User: The target is an RNase H type-1 domain-containing protein from Blautia.

Target sequence: MRKVTLYIECSSTYIGKKPRLSGYVLEYITQGLPVTGQAFREGSGTYNQEYLLTIADALGHMKEPCELLICGSNRFVLNMIRDRLQIWAEHDFTSNGRPVMNQEEWQAVWEKIKEHKVSIQIGKHSYSGWLLTEMEDRNGSKEDERAKRSTKMEGRNENTENAKGGGHDRNTANGSDLSETKGLSR

Starting minibinder: DEDNIDELLKKGDLSKEVIGELVQEFEYVLESGNDEELKRFVKKFASKVGKSPEDAEKWLRELLKQ

Co-folded model of the target and the binder:
């Protein structure tokens, strides 16, 4: 069974609903070298909701049963994956006669994770710094884009420059210029 | 002063969804029988809501009965 490590972070660990980024790295070692894939998502759910959605997205890229280590900072979600998820699945995701919180997200994780041999590691991990920095850069790019749009709406008349084509500032800051689109290597 | 549960829900970042998640986590910690995890959970929650660990645990146990 192939060994795979899933590294997860969110841009904010605020427990309530707020817009945030979440990201992951899937890694396995072949011929002594790491092979990685990564992705990021935007969402406005609770910390637990966004964590679950990110895990489900990452698991959707796994094609075969693996020995899976999940590393991240969300203690509750990871503990539930280790200790409760199978029990919940056996009881149709109810506990004490009521649907578990985030039932649909947990169902999605279960359907993708049930074939793997899973362990967890809670805390900072090898990709924590990189994921957090990358998400901060993406957030900064979005704020810079919003600021540019606000300036354009305040609307000076065109100087002599042909800003009609968006010029240099029409750069698609929403991810196409970020390293994740190149299939990053370590 | 003692704040009631409804005031904590309104003042804090504690929506009904977040409370449901917290209660579900608290129930897990209680069922595990791990006293160290229980202390950690209660202390973290108490700090979040600005209450003593004792008052926070009392509130959590009250919520769990609902």
């Amino acid at each position: 069974m192939r060994k795979v490590t899933l590294y997860i972070e969110c841009s904010s660990t605020y427990i309530g609903k707020k817009p945030r980024l979440s990201g992951y790295v899937l890694e396995y070692i072949t011929q002594g070298l790491p092979v990685t894939g990564q992705a990021f998502r935007e969402g406005s759910g609770t910390y637990n909701q966004e964590y679950l959605l990110t895990i489900a997205d990452a698991l959707g890229h796994m094609k075969e049963p693996c020995e899976l280590l999940i590393c991240g900072s969300n203690r509750f979600v990871l503990n539930m994956i280790r200790d409760r998820l199978q029990i919940w699945a056996e009881h149709d995701f109810t506990s004490n006669g009521r649907p578990v919180m985030n039932q649909e997200e947990w169902q999605a994780v279960w359907e993708k994770i049930k074939e793997h041999k899973v362990s967890i590691q809670i805390g900072k991990h090898s990709y924590s710094g990189w994921l957090l920095t990358e998400m901060e850069d993406r957030n900064g790019s979005k704020e810079d884009e919003r600021a540019k749009r606000s300036t354009k709406m305040e609307g000076r008349n065109e100087n002599t420059e042909n800003a009609k084509g968006g010029g240099h500032d029409r750069n698609t800051a929403n991810g196409s210029d970020l390293s994740e689109t190149k299939g990053l290597s370590r | 002063d003692e704040d009631n549960i409804d005031e904590l829900l309104k003042k804090g970042d504690l929506s009904k969804e977040v409370i449901g998640e917290l209660v579900q986590e608290f129930e897990y910690v209680l069922e595990s029988g791990n006293d160290e995890e229980l202390k950690r959970f209660v202390k973290k929650f108490a700090s979040k809501v600005g209450k003593s660990p004792e008052d926070a645990e009392k509130w959590l146990r009250e919520l769990l009965k609902q």

All structures and binding changes discussed here come from a computer model's assessment of each variant, not from measurements.

The first design makes the edit E25T in binder helix 2, where the glutamate packs against target F76. What happens?

Expert: E25T is predicted to be damaging, and the starting design remains the running best. The model cannot place the variant reliably. Threonine may be too short to reach F76, and its branched side chain is less suited to a helix.

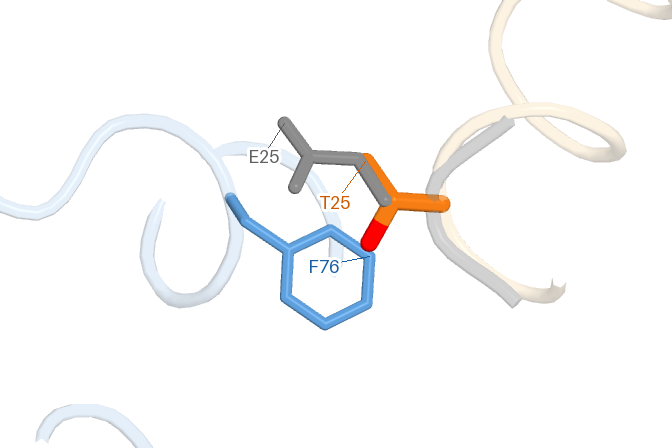
E25T beside target F76, overlaid on the earlier pose, with the old side chain gray, the new one orange and target residues blue. Dashes in these pictures mark polar contacts in a single prediction; the discussion ignores those that don't recur across predictions.

User: What about V18F with E25Y? In helix 2, V18 rests on target I15 and E25 on target F76.

Expert: This pair is predicted to be damaging and leaves the pose uncertain. The rings may crowd the interface, though neither edit can be singled out.

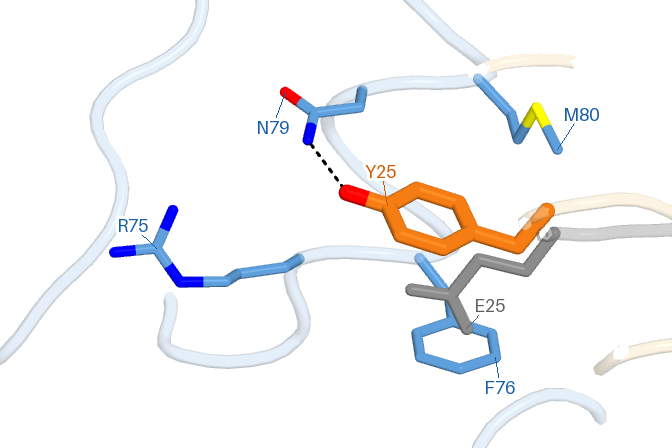
E25Y with target R75, F76, N79 and M80.

User: Next come E27D and Y28E, also in helix 2. E27 hydrogen-bonds to target N96, while Y28 lies against target N79, M80, D83 and R84 and hydrogen-bonds to D83.

Expert: The prediction is severely damaging, with no dependable pose. Plausibly, Y28E swaps a broad packing surface for a charge that D83 repels, but shortening E27 could also contribute.

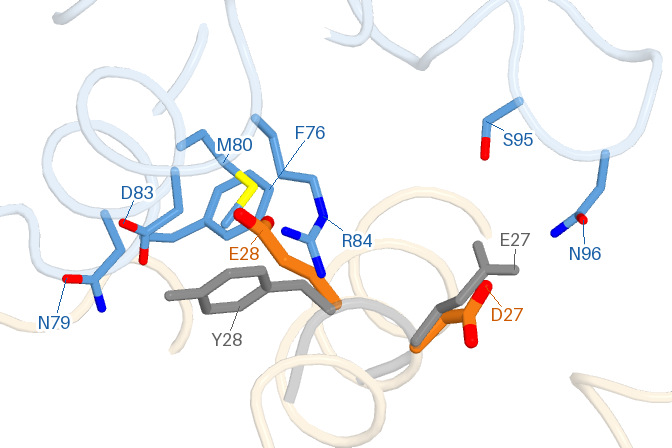
Y28E and E27D overlaid on the earlier pose, near target M80, D83, R84 and N96.

User: How do D13W and V18W fare? Binder loop residue D13 only grazes target Y14, and V18 packs against target I15.

Expert: They are predicted to be highly damaging, and the binder finds no clear placement. Both designs with a ring at binder position 18 fare poorly, suggesting limited room, although each includes another edit.

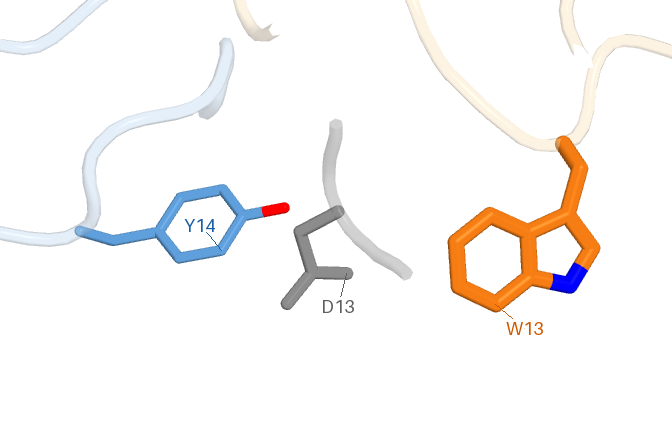
D13W overlaid on the earlier pose, beside target Y14.

User: And E17I with E21K? In helix 2, E17 forms a salt bridge with target K17, and E21 hydrogen-bonds to target T46, N48 and N102.

Expert: Strongly damaging is the prediction, and the pose is unresolved. Isoleucine cannot form the salt bridge, and lysine cannot accept hydrogen bonds as glutamate does. Either loss could matter.

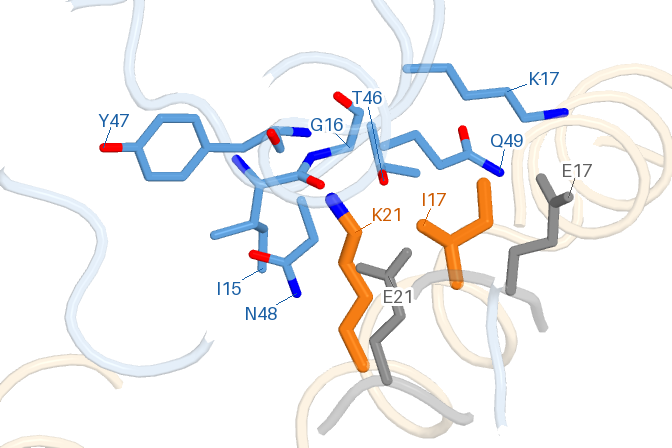
E21K and E17I overlaid on the earlier pose, near target K17, T46 and N48.

User: What does Y28W do alone? The tyrosine covers target N79, M80, D83 and R84, with its hydrogen bond to D83.

Expert: It is predicted to be tolerated, with little change, so the running best stands. Tryptophan packs against target F76, N79 and M80 without the D83 bond, and binder Q24 loses contact with F76. Aromatic packing may make up for the missing bond.

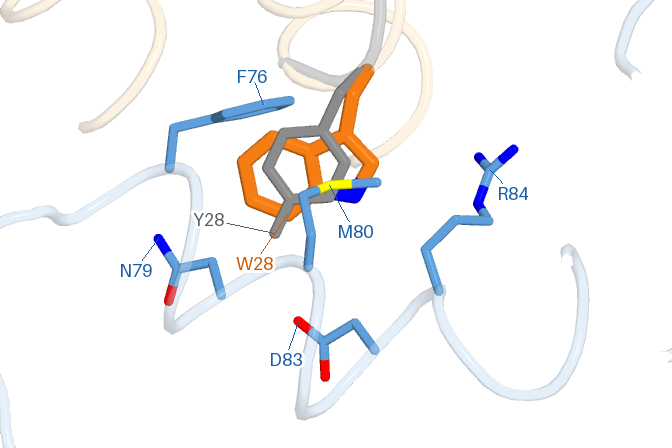
Y28W with target F76, N79, M80, D83 and R84, the old binder overlaid on the new pose.

User: Now take D13N and E21R. D13 skims target Y14, and E21 bonds to target T46, N48 and N102.

Expert: Together they are predicted to be very damaging, with no trustworthy pose. Both designs that make binder position 21 positive fall sharply, suggesting that this polar site prefers an acceptor, though neither isolates the edit.

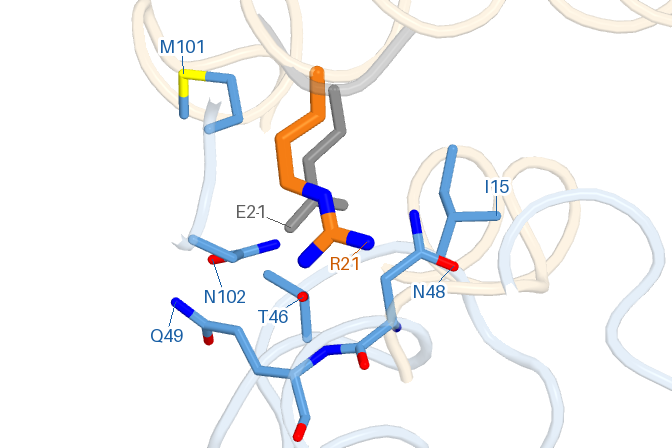
E21R overlaid on the earlier pose, near target T46, N48 and N102.

User: What about R40D and K48S in helix 3? R40 lies against target R75, which shares its charge, and K48 packs against target I15.

Expert: The pair is predicted to be advantageous and becomes the running best. The pose shifts: D40 packs against R75, while S48 touches target Y14 and I15 and hydrogen-bonds to the I15 backbone. Binder L14 also reaches I15. Relieved repulsion and a closer fit to the target loop may both help.

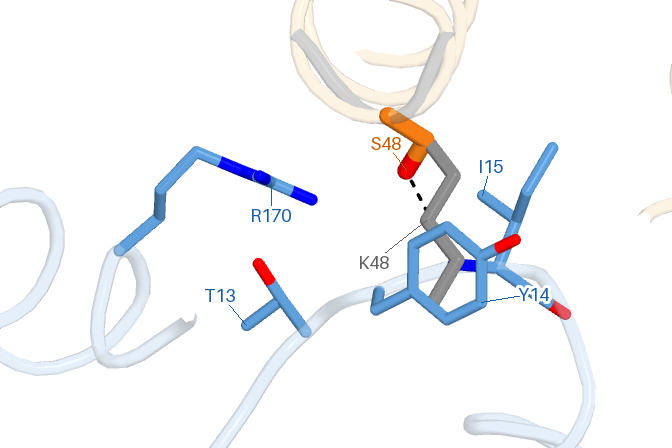
K48S with target T13, Y14 and I15, the old binder overlaid on the new pose.

User: On that design, how do E25W and Y28V fare? E25 now hydrogen-bonds to target N48 and touches F76. Y28 packs against target F76, M80 and R84 and bonds to D83.

Expert: They are predicted to be severely damaging, and the docking becomes uncertain. Valine probably covers too little of the tyrosine's patch, while tryptophan may not reproduce the fit of E25.

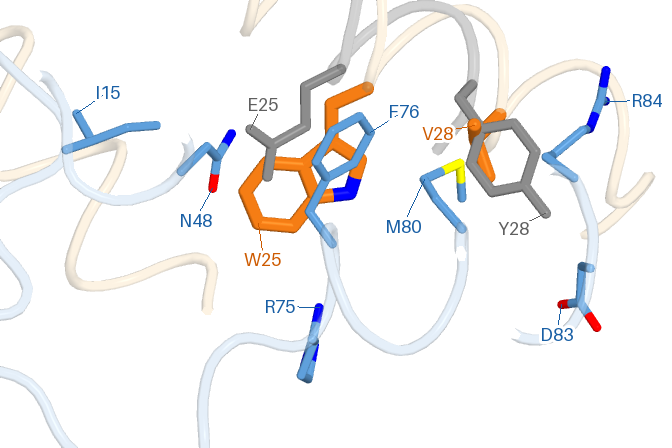
Y28V and E25W near target N48, F76, M80 and R84.

User: What of E37D in helix 3? The glutamate currently hydrogen-bonds to target N79.

Expert: This edit is predicted to be strongly advantageous, giving a new running best. D37 keeps the N79 bond and adds a salt bridge with target R75, although binder L22 loses contact with target I15. The shorter side chain seems to place its charge where it can serve both partners.

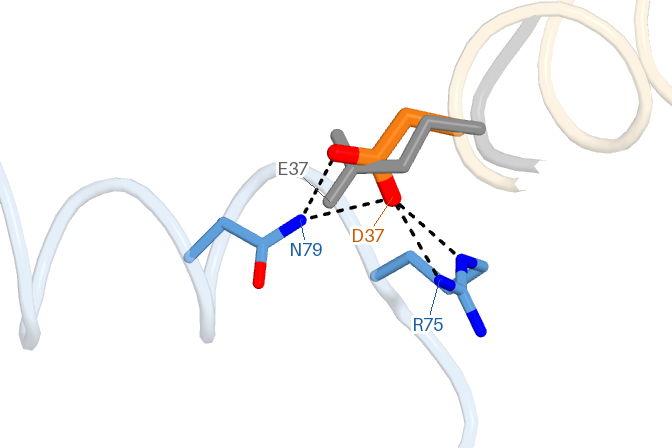
E37D with target R75 and N79.

User: Next are G12H in helix 1 and L14F in the following loop. Neither old residue contacts the target consistently in the running best.

Expert: The combination is predicted to be advantageous and is carried forward. H12 brushes target Y14, F14 packs against target Y14 and G16, and binder L22 regains target I15. Extra coverage of this loop probably helps, though the credit cannot be divided between the edits.

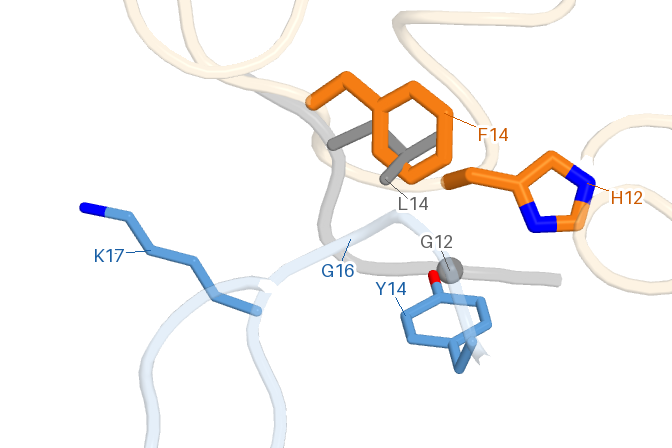
L14F and G12H with target Y14, G16 and K17.

User: And L22I with K44I? L22 in helix 2 touches target I15, and K44 in helix 3 touches target I15 and Y47.

Expert: These are predicted to be tolerated, without real gain, so neither is kept. Both isoleucines touch I15, but the Y47 contact goes, as do hydrogen bonds from binder E17 to target Q49 and binder E21 to target N48. Retained nonpolar packing on I15 may be enough here.

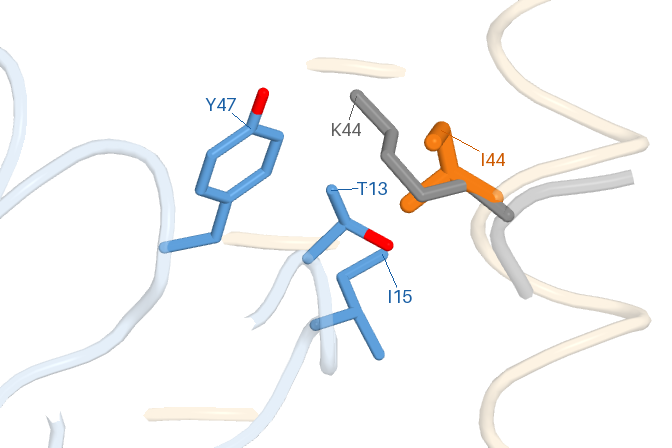
K44I with target T13, I15 and Y47.

User: What happens with F14H and E17K? Binder F14 lies against target Y14 and G16. Binder E17 pairs with target K17 and hydrogen-bonds to Q49.

Expert: The result is predicted to be highly damaging. H14 packs against target Y14 and I15, and the new lysine touches target T46 and bonds to N102. Among other changes, binder E27 loses a salt bridge with target R98. Repulsion from target K17 or poorer packing by histidine could be responsible.

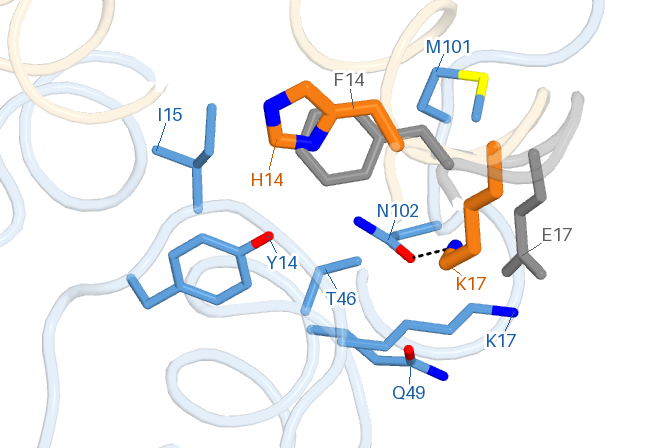
E17K and F14H near target Y14, I15, K17, T46 and N102.

User: How about E17S with Q24E? E17 engages target K17 and Q49. Q24, in helix 2, hydrogen-bonds to the backbone of target P99 and M101 and packs against V100 and M101.

Expert: This design is predicted to be very damaging. The pose moves, leaving S17 with faint contacts to target K17 and M101, and E24 to target F76, W88 and M101. Binder F14, E27 and D37 also lose contacts. Either the missing salt bridge or the missing backbone bonds could explain it.

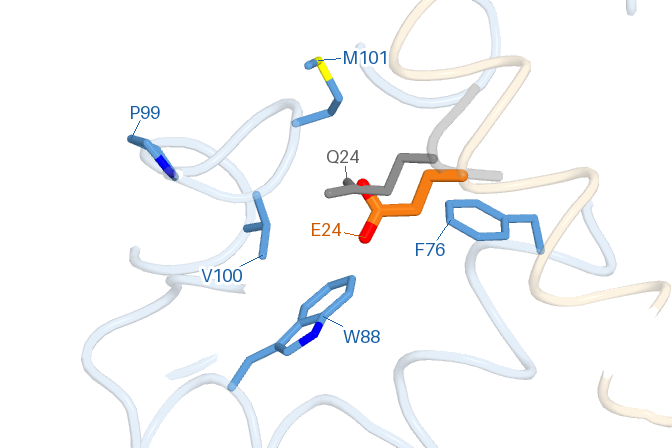
Q24E with target F76, W88, P99, V100 and M101.

User: And E17S alone, replacing the glutamate that pairs with target K17 and bonds to Q49?

Expert: It is predicted to be tolerated, leaving the running best unchanged. Serine only brushes target K17 and M101, so the salt bridge appears dispensable. That points to Q24E in the previous design, probably because glutamate cannot donate hydrogen bonds to backbone carbonyls as glutamine can.

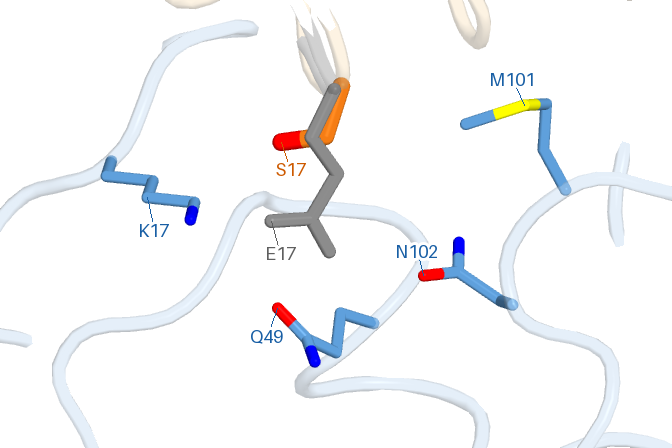
E17S with target K17, Q49, M101 and N102.

User: What does Y28W do in the present running best, where the tyrosine packs against target F76, M80 and R84?

Expert: Again it is predicted to be tolerated, with no clear benefit, and it is not kept. Tryptophan lies against target F76, W88 and V100, suggesting that either large ring can find a suitable surface.

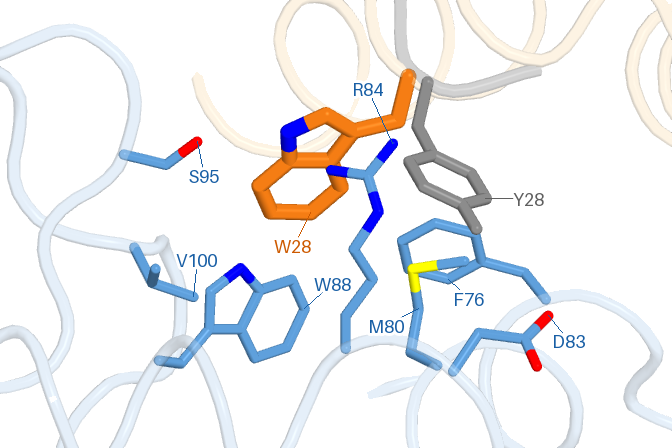
Y28W with target F76, M80, R84, W88 and V100.

User: Which design is best overall, and what does this target want?

Expert: The best carries G12H, L14F, E37D, R40D and K48S. It has a confidently modelled interface and is predicted to bind far better than the start.

Final sequence: DEDNIDELLKKHDFSKEVIGELVQEFEYVLESGNDEDLKDFVKKFASSVGKSPEDAEKWLRELLKQ

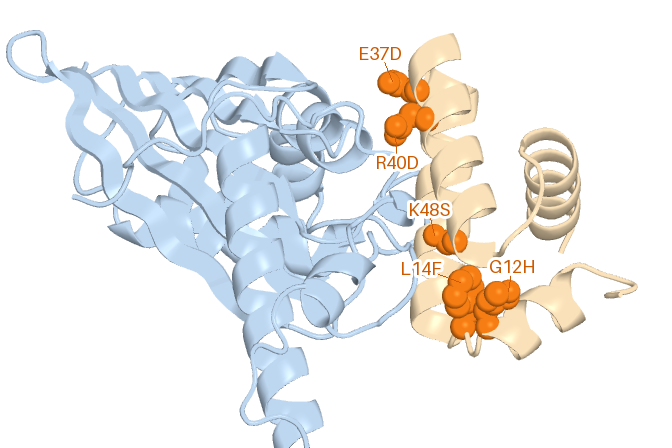
The final complex, with the target pale blue, the binder pale orange and changed side chains as orange spheres.

In binder helix 2, the predictions favor E21 for target T46, N48 and N102, Q24 for the backbone of target P99 and M101, and E25 for target N48 and F76. Binder position 28 suits tyrosine or tryptophan near F76, while position 17 accepts serine as well as glutamate.

In helix 3, they favor a short acid at position 37 for target R75 and N79, the clearest single gain. D40 beside R75 and S48 at the backbone of target I15 are favored as a pair. So are binder H12 and F14 near target Y14, while binder positions 22 and 44 supply nonpolar packing on I15.

The predictions argue against threonine at binder position 25 and, most likely, glutamate at 24. On the weaker evidence of paired edits, they also disfavor rings at 18 or 25, positive charge at 17 or 21, and smaller nonaromatic side chains at 28.